Mutating an antibody Fv against a YdaS family protein

The target is a YdaS family helix-turn-helix protein from Burkholderiales.

Target sequence: MEKLKTYLAAMPSLERQHFAARCGTTHAFLRNIVYGQRVAGEKLCVAIERESRGAVTRRDLRPTDWREIWPELNAQPEAA

Starting Fv, numbered sequentially along the heavy (H:) and light (L:) chains: VH: DVQLKQSGPGLVQPSQSLSITCTVSGFSLSDYDIHWVRQSPGKGLEWLGVIFLGGNKRYNAAFISRLTISKDNSKSQVFFKMNSLQANDTGIYYCGRGTTVAGALYWGQGTSVTVSS VL: DIQMTQTTSSLSASLGDRVTISCRASQDILGYLNWYQQKPDGTVKLLIYYAKRLHSGVPSRFSGSGSGTDYSLTISNLEQEDIATYFCQQTFYPPFTFGGGTKLEIK

This is the structural model for those sequences.
């Protein structure tokens, strides 16, 4: 989970905790996602995309099945 | 010291493309976002888009059809290209380094762009 | 899109005065508000980030306040070098929009 790892590494530890809380989770749970021990559920994927302001997307978090979960994303230009 | 040095043409003919390179020093493109902003007499400061530290991009919807932002982290360069310029695209174009949390910008020197025949 | 409004486009004040520049967002931006100074030569510098935090190297006579939709930049003890245009910017949700600016002149 390279983009999420890069994103979290660019902020101080306290800011990581605040980010996790805004997503409705914990920094420890986000770390488990980063290292592949957990998969972000659909609601958490949306929250991470929203709270990272697009730096980490739902496609990044669910690379193998995002098309099945969010078929509407197939038709959107994702240059931004 | 943090620097963002911009290169690019000062005069562009109508319907042509604008290309600006922002070369950064004093920080890594893998740690910071790079935003593009322009300033024009008619519209003030307009946010154009961002390339995030991880490589994802977001564009202002008004420009998404003609704007491309890309980067090469190993060369410390960010590339801005905007197609189909018209007279109302005249202005000063800035790149800026943004942090992941507050998004506060450290600005380049700006590139003055005039669109005229 | 989140609109940022600076209702005062131009402001005149005397050296040593205290000046407050206002910025209003069209929705709650949760403190994701930055203030910039643009000098007459076009140079733009960060003053305040996250509504209230003073950027490194910025004189302490600059301060930020506010929350929700209403934010302010205060400059105390105005100096000649403070002649500039001041912009707010929200970074809550893209597009990361700017206010129209407030031009500060010294009488």

All structures and outcomes here are computed rather than measured, with each effect judged by comparing predicted interfaces.

1. The first variant puts H:G54W and H:R58F into the starting design, the initial template. H:Gly54 grazes target Lys3, and H:Arg58 lightly contacts target Arg53, Gly54, Ala79 and Ala80. The variant ranks far worse and is dropped. Its placement on the target is too uncertain to give contacts. Aromatic bulk or the lost positive charge could be responsible.

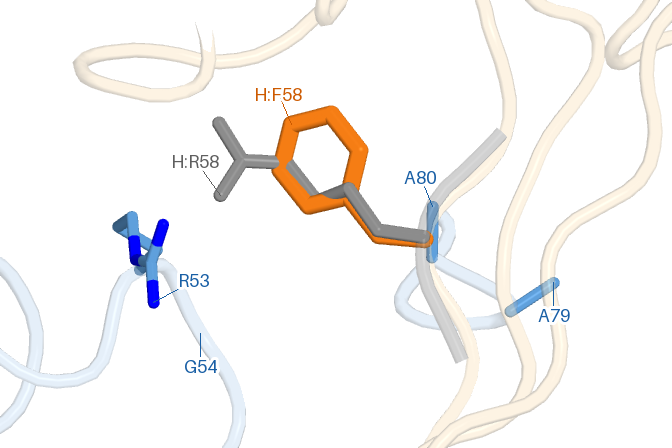
H:R58F is laid onto the template's pose, with the old side chain gray, the new one orange, and target Arg53, Gly54, Ala79 and Ala80 blue. Only one of the repeated predictions is pictured each time, with dashes for its possible hydrogen bonds; the discussion ignores those that don't recur across predictions.

2. H:F52Y comes with H:R58D. The H:Phe52 ring rests on target Gly54 and Ala55, a loop that H:Arg58 also skims. This pair ranks far worse, with no dependable binding geometry predicted. A ring lying against such small residues may have no room for a hydroxyl, though the charge reversal is equally suspect.

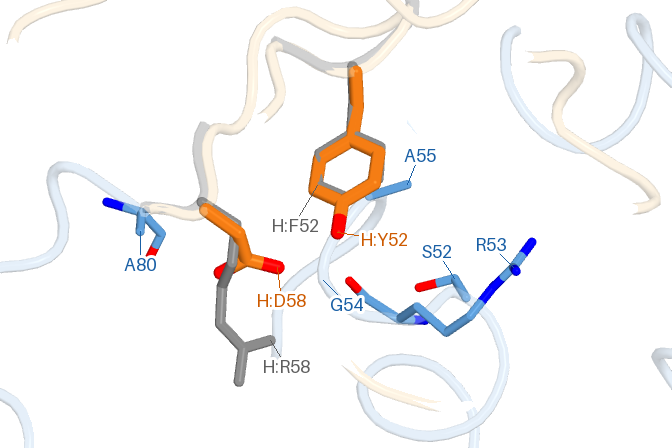
H:F52Y and H:R58D are overlaid on the template's pose near target Arg53, Gly54 and Ala55.

3. L:T91I alone changes a residue whose backbone hydrogen-bonds to target Arg53. The result ranks worse. L:Ile91 keeps only faint contact with that arginine, and a new contact between H:Ile64 and target Ala80 does not compensate. The larger side chain probably shifts the local fit, showing how even a backbone bond can depend on the residue.

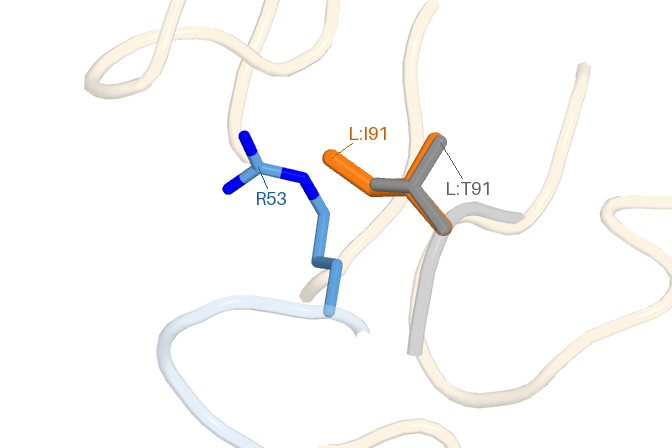
L:T91I appears beside target Arg53, with the old binder laid onto the new pose.

4. Next come H:S30T and H:K57I. H:Ser30 just reaches target Thr6, and H:Lys57 has no consistent partner. The variant ranks about the same, so the template stays. H:Thr30 still grazes target Thr6, H:Ile57 brushes target Ala79 and Ala80, and H:Leu53 loses its packing against target Tyr7. The new side chains seem too peripheral to add much.

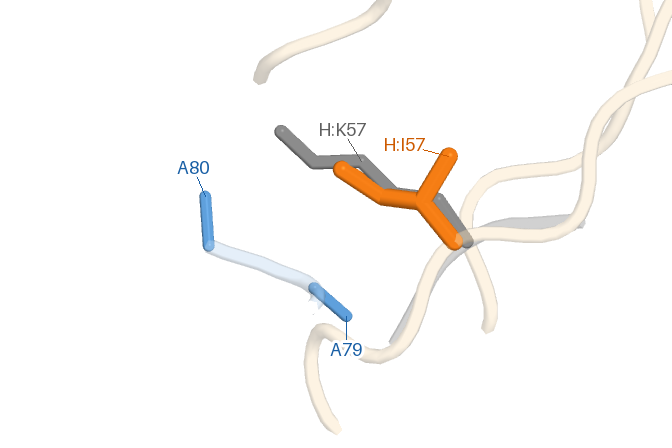
H:K57I is shown with target Ala79 and Ala80.

5. This variant combines H:F52N, H:Y59L and H:A102W. H:Phe52 covers target Gly54 and Ala55, while H:Tyr59 skims target Ala79 and Ala80 and H:Ala102 grazes target Arg53. It ranks far worse, and the complex cannot be modelled reliably. Asparagine gives up the ring's flat surface and tryptophan may crowd the arginine, but these effects are not separated.

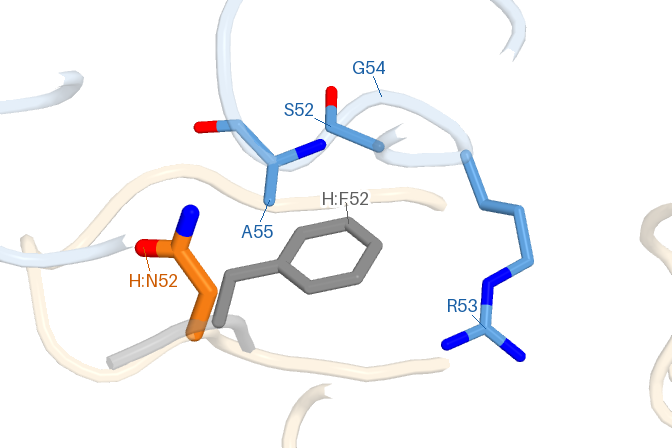
H:F52N is set on the template's pose beside target Ser52 through Ala55.

6. H:N56L replaces an asparagine that lies against target Lys3 and hydrogen-bonds to it, to target Asp60 and to the backbone of target Ala55. On its own, this mutation ranks far worse. No trustworthy placement remains. Leucine is similar in size but its side chain cannot form hydrogen bonds, so the amide's polar network is probably what matters.

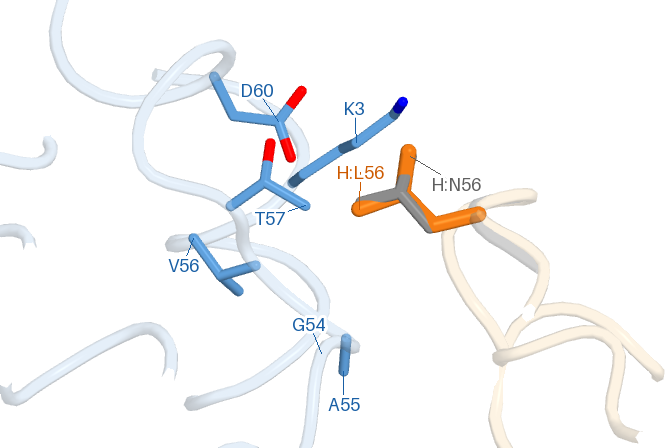
H:N56L is overlaid on the template's pose among target Lys3, Ala55 and Asp60.

7. H:F52L, H:Y59A and L:F96I exchange three rings for aliphatic groups. H:Phe52 sits against target Gly54 and Ala55, H:Tyr59 brushes target Ala79 and Ala80, and L:Phe96 presses on target Arg53. Together they rank far worse, leaving the binding mode unresolved. Flat rings may suit exposed backbone and arginine better than branched chains do.

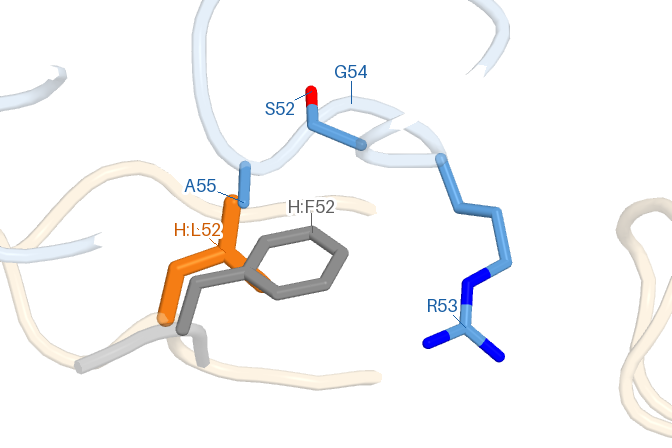
H:F52L appears in the template's pose with target Ser52 through Ala55.

8. H:F52Y now accompanies H:R58E and L:T91S. All three original residues meet one target loop: H:Phe52 at Gly54 and Ala55, H:Arg58 loosely, and L:Thr91 through its backbone bond to Arg53. The ranking is far worse, and no reliable complex emerges. Variant 2 also pairs this tyrosine with an acid, so the cause stays ambiguous.

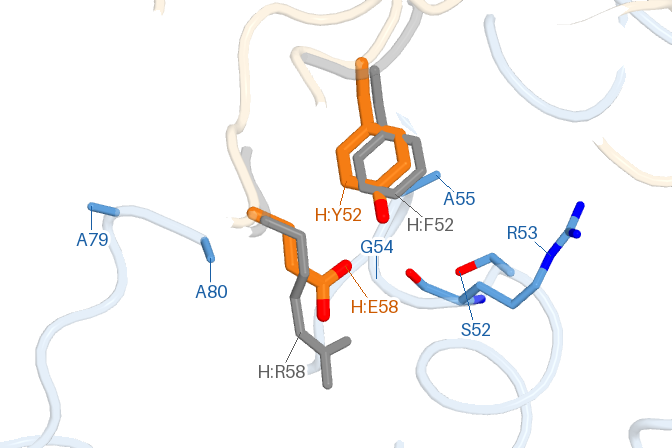
H:F52Y and H:R58E are laid onto the template's pose near target Arg53, Gly54, Ala55 and Ala79.

9. H:Y59W is paired with H:T100V. H:Tyr59 lightly meets target Ala79 and Ala80, while H:Thr100 leans on target Tyr7 and bonds through its backbone to target Arg53. The pair ranks better and becomes the template. H:Trp59 lies against target Glu78, and H:Val100 keeps both of threonine's contacts. The larger ring may help, as may a nonpolar group beside the target's tyrosine.

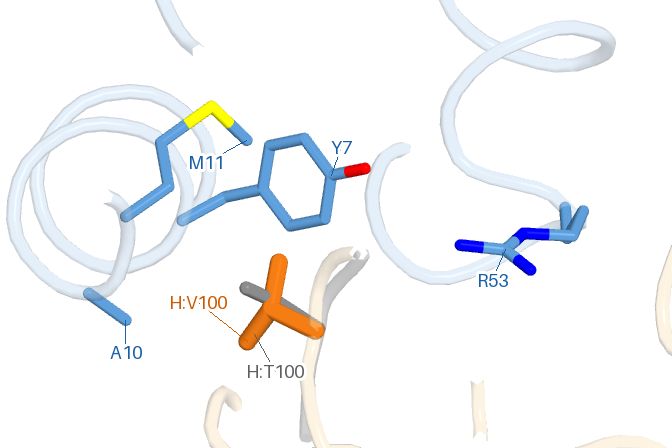
H:T100V is shown with target Tyr7, Ala10, Met11 and Arg53.

10. H:G54D and L:F92K place charges where H:Gly54 grazes target Lys3 and L:Phe92 grazes target Arg53. Against the new template, the variant ranks far worse and finds no convincing placement. An acid near a lysine looks attractive, but the site may not accommodate it, or L:Lys92 may repel the arginine.

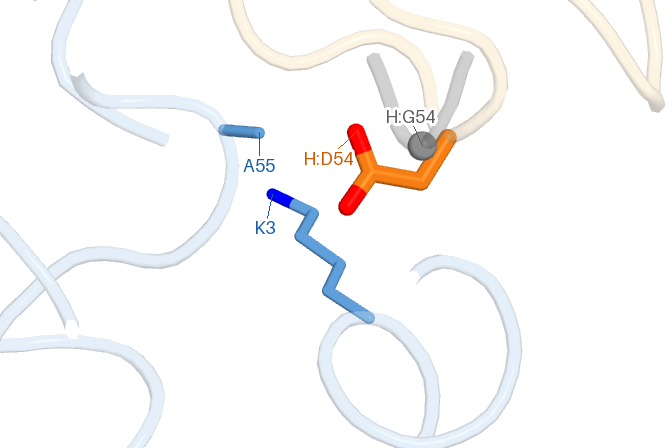
H:G54D is set on the template's pose beside target Lys3 and Ala55.

11. The single mutation H:D31W alters a residue in marginal contact with target Ala10. It ranks better and is carried forward. H:Trp31 spreads over target Ala9 and Ala10. These small nonpolar side chains plausibly offer a shelf that suits an indole ring more than a carboxylate.

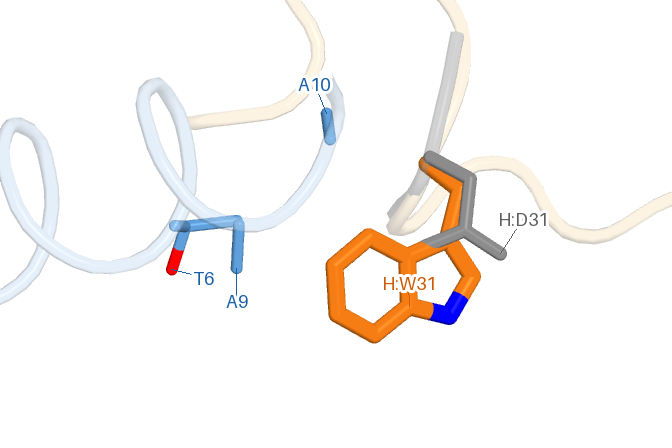
H:D31W appears alongside target Thr6, Ala9 and Ala10.

12. H:N56Y, L:T91Y and L:F96E enter together. H:Asn56 bonds to target Lys3, Asp60 and Ala55, while L:Thr91 and L:Phe96 hold target Arg53. This combination ranks far worse, with its position on the target undetermined. Disturbing both sites is the likely cause, consistent with variants 3 and 6.

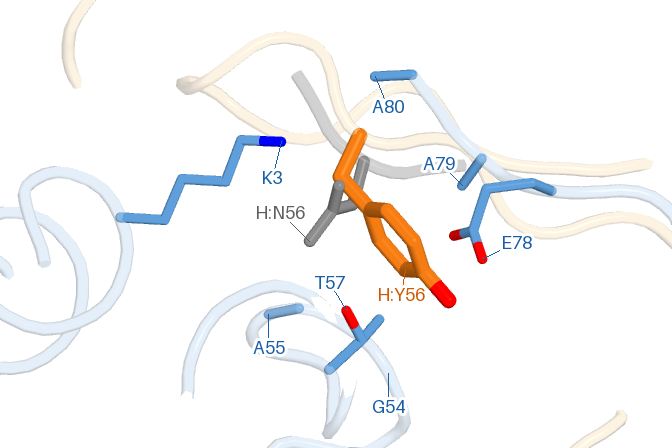
H:N56Y is overlaid on the template's pose near target Lys3, Gly54, Ala55 and Thr57.

13. H:F52Q and H:R58Q introduce two glutamines. H:Phe52 rests on target Gly54 and Ala55, and in this template H:Arg58 hydrogen-bonds to the backbone of target Arg53. The variant ranks far worse, and the prediction yields no clear arrangement. No acid is added this time, suggesting that losing the ring, the arginine or both is enough.

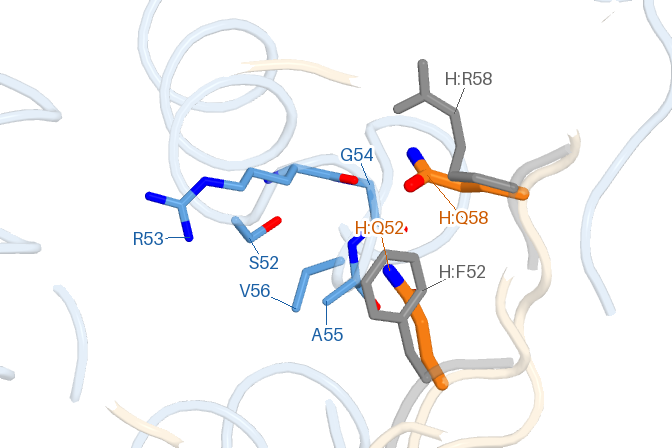
H:F52Q and H:R58Q appear in the template's pose with target Ser52 through Val56.

14. H:G54E and H:N56Y change the glycine that skims target Lys3 and the asparagine that links target Lys3, Asp60 and Ala55. They rank far worse, without a credible model of the complex. Loss of the asparagine's bonds could explain this alone, so little is learned about the glutamate.

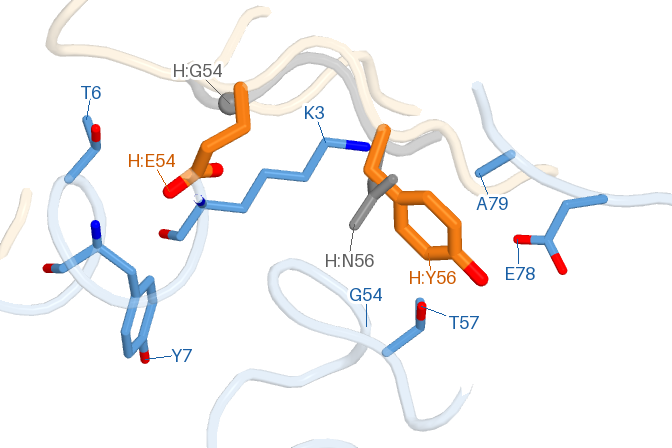
H:N56Y and H:G54E are laid onto the template's pose near target Lys3, Thr6, Tyr7 and Thr57.

15. This variant carries H:L53N, H:G54N and L:Y32R. H:Leu53 leans on target Thr6, H:Gly54 grazes target Lys3, and L:Tyr32 brushes target Arg22 and Arg53. It ranks better, and all three join the template. H:Asn53 hydrogen-bonds to the backbone of target Thr6. H:Asn54 nestles against target Lys3 and Thr6, bonds to the backbones of target Lys3 and Ala55, and also engages that lysine through its own backbone. Elsewhere, H:Val101 gains target Met11 and L:Tyr93 gains target Arg50 and Arg53, while H:Arg58 loses its hydrogen bond. The new polar network may outweigh that loss and the like charges of L:Arg32 and nearby target Arg22, though no mutation is isolated.

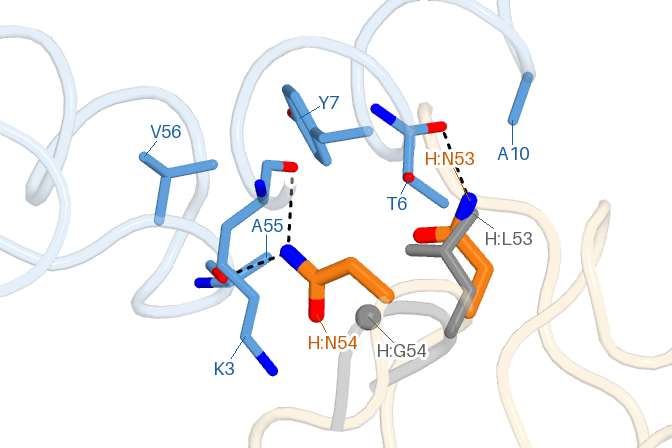
H:G54N and H:L53N are shown with target Lys3, Thr6, Tyr7 and Ala55.

16. The light chain receives L:Y50W, L:F92Y and L:Y93L. L:Tyr50 has no lasting contact, L:Phe92 skims target Arg53, and L:Tyr93 lies against target Arg50 and Arg53. The set ranks better and is adopted as the template. The new residues make only glancing contacts: L:Trp50 with target Arg22, L:Tyr92 with target Arg50 and Arg53, and L:Leu93 with target Arg50. H:Arg58 gains a salt bridge to target Glu49, while H:Val100 and H:Val101 lose their packing against target Tyr7 and Glu15, respectively. The local contacts do not explain the gain, which may come indirectly through the salt bridge.

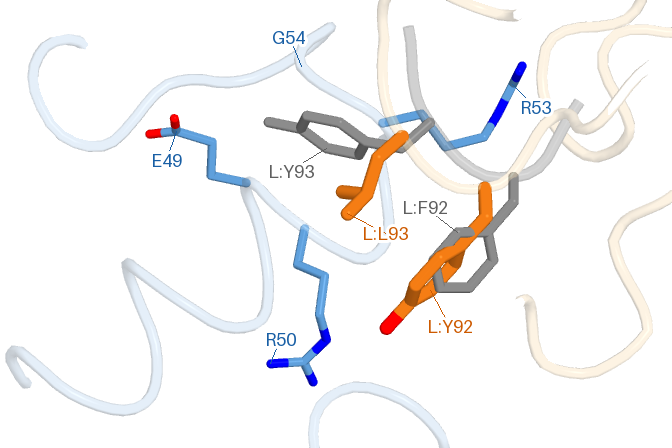
L:Y93L and L:F92Y appear with target Glu49, Arg50, Arg53 and Gly54.

17. H:D33F, H:K57V and L:P94Q are applied together. H:Asp33 lightly contacts target Arg53, L:Pro94 presses against it, and H:Lys57 now rests on target Ala79. The result ranks far worse and cannot be placed with confidence. Since variant 4 tolerates a branched residue in place of H:Lys57, the changes around the arginine are likelier causes, although that template differs.

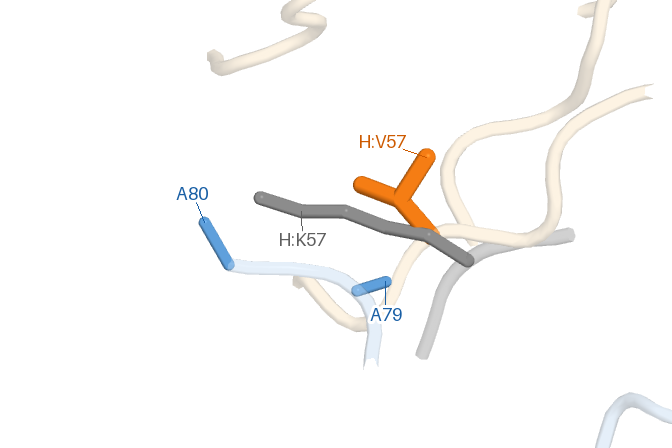
H:K57V is set on the template's pose beside target Ala79 and Ala80.

18. H:N53S is combined with H:G103Y. H:Asn53 bonds to the backbone of target Thr6, and H:Gly103 just reaches target Arg53. This variant ranks far worse. H:Ser53 loses the bond and merely grazes target Ala10. H:Tyr103 settles against target Arg53, but the backbone bond from H:Val100 to that arginine disappears. H:Val100 gains target Tyr7 and Met11, and H:Val101 trades target Met11 for Glu15. The added packing apparently cannot replace the hydrogen bonds.

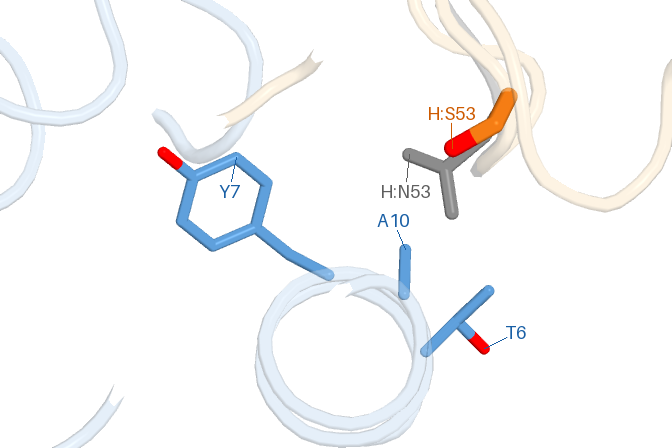
H:N53S is shown with target Thr6, Tyr7 and Ala10.

The best design is variant 16, which ranks far better than the start and has a confidently predicted interface. It carries H:D31W, H:L53N, H:G54N, H:Y59W, H:T100V, L:Y32R, L:Y50W, L:F92Y and L:Y93L.

Final sequence: VH: DVQLKQSGPGLVQPSQSLSITCTVSGFSLSWYDIHWVRQSPGKGLEWLGVIFNNGNKRWNAAFISRLTISKDNSKSQVFFKMNSLQANDTGIYYCGRGTVVAGALYWGQGTSVTVSS VL: DIQMTQTTSSLSASLGDRVTISCRASQDILGRLNWYQQKPDGTVKLLIYWAKRLHSGVPSRFSGSGSGTDYSLTISNLEQEDIATYFCQQTYLPPFTFGGGTKLEIK

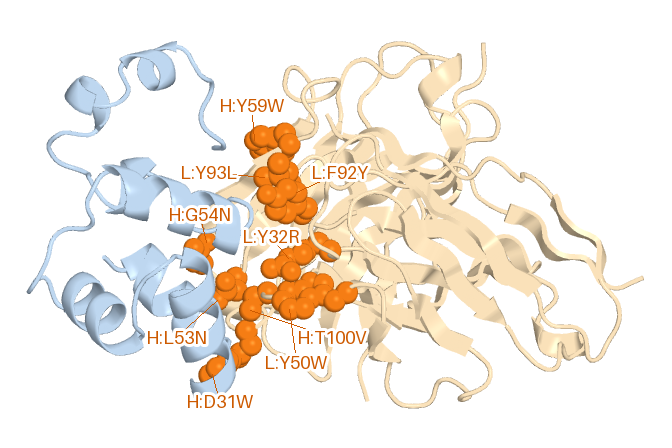
The whole final complex shows the target in pale blue and the binder in pale orange, with side chains that differ from the start as orange spheres.

The predictions favor a binder that surrounds target Arg53, with backbone hydrogen bonds from H:Val100, H:Val101 and L:Thr91 and packing from the rings of L:Pro94 and L:Phe96. Beside it, H:Phe52 covers target Gly54 and Ala55. Every variant replacing H:Phe52 or H:Arg58 ranks far worse, though neither is mutated alone.

Around target Lys3, Thr6, Ala55 and Asp60, they favor short neutral amides. H:Asn56 has the clearest support, while H:Asn53 and H:Asn54 arrive in a group. Binder arginines suit the target's nearby acids: in the final model, H:Arg58 pairs with target Glu49, and L:Arg32 with target Glu51 despite lying near target Arg22. At the edge, H:Trp31 is the only gain traced to a single mutation, although its packing is not prominent in the final model.

The predictions argue against replacing H:Asn56 with a hydrophobic residue or enlarging L:Thr91. More tentatively, because the mutations come in combination, they disfavor acids at heavy positions 54 and 58, and large rings at heavy positions 33, 102 and 103, where they may disturb the hydrogen bonds to target Arg53.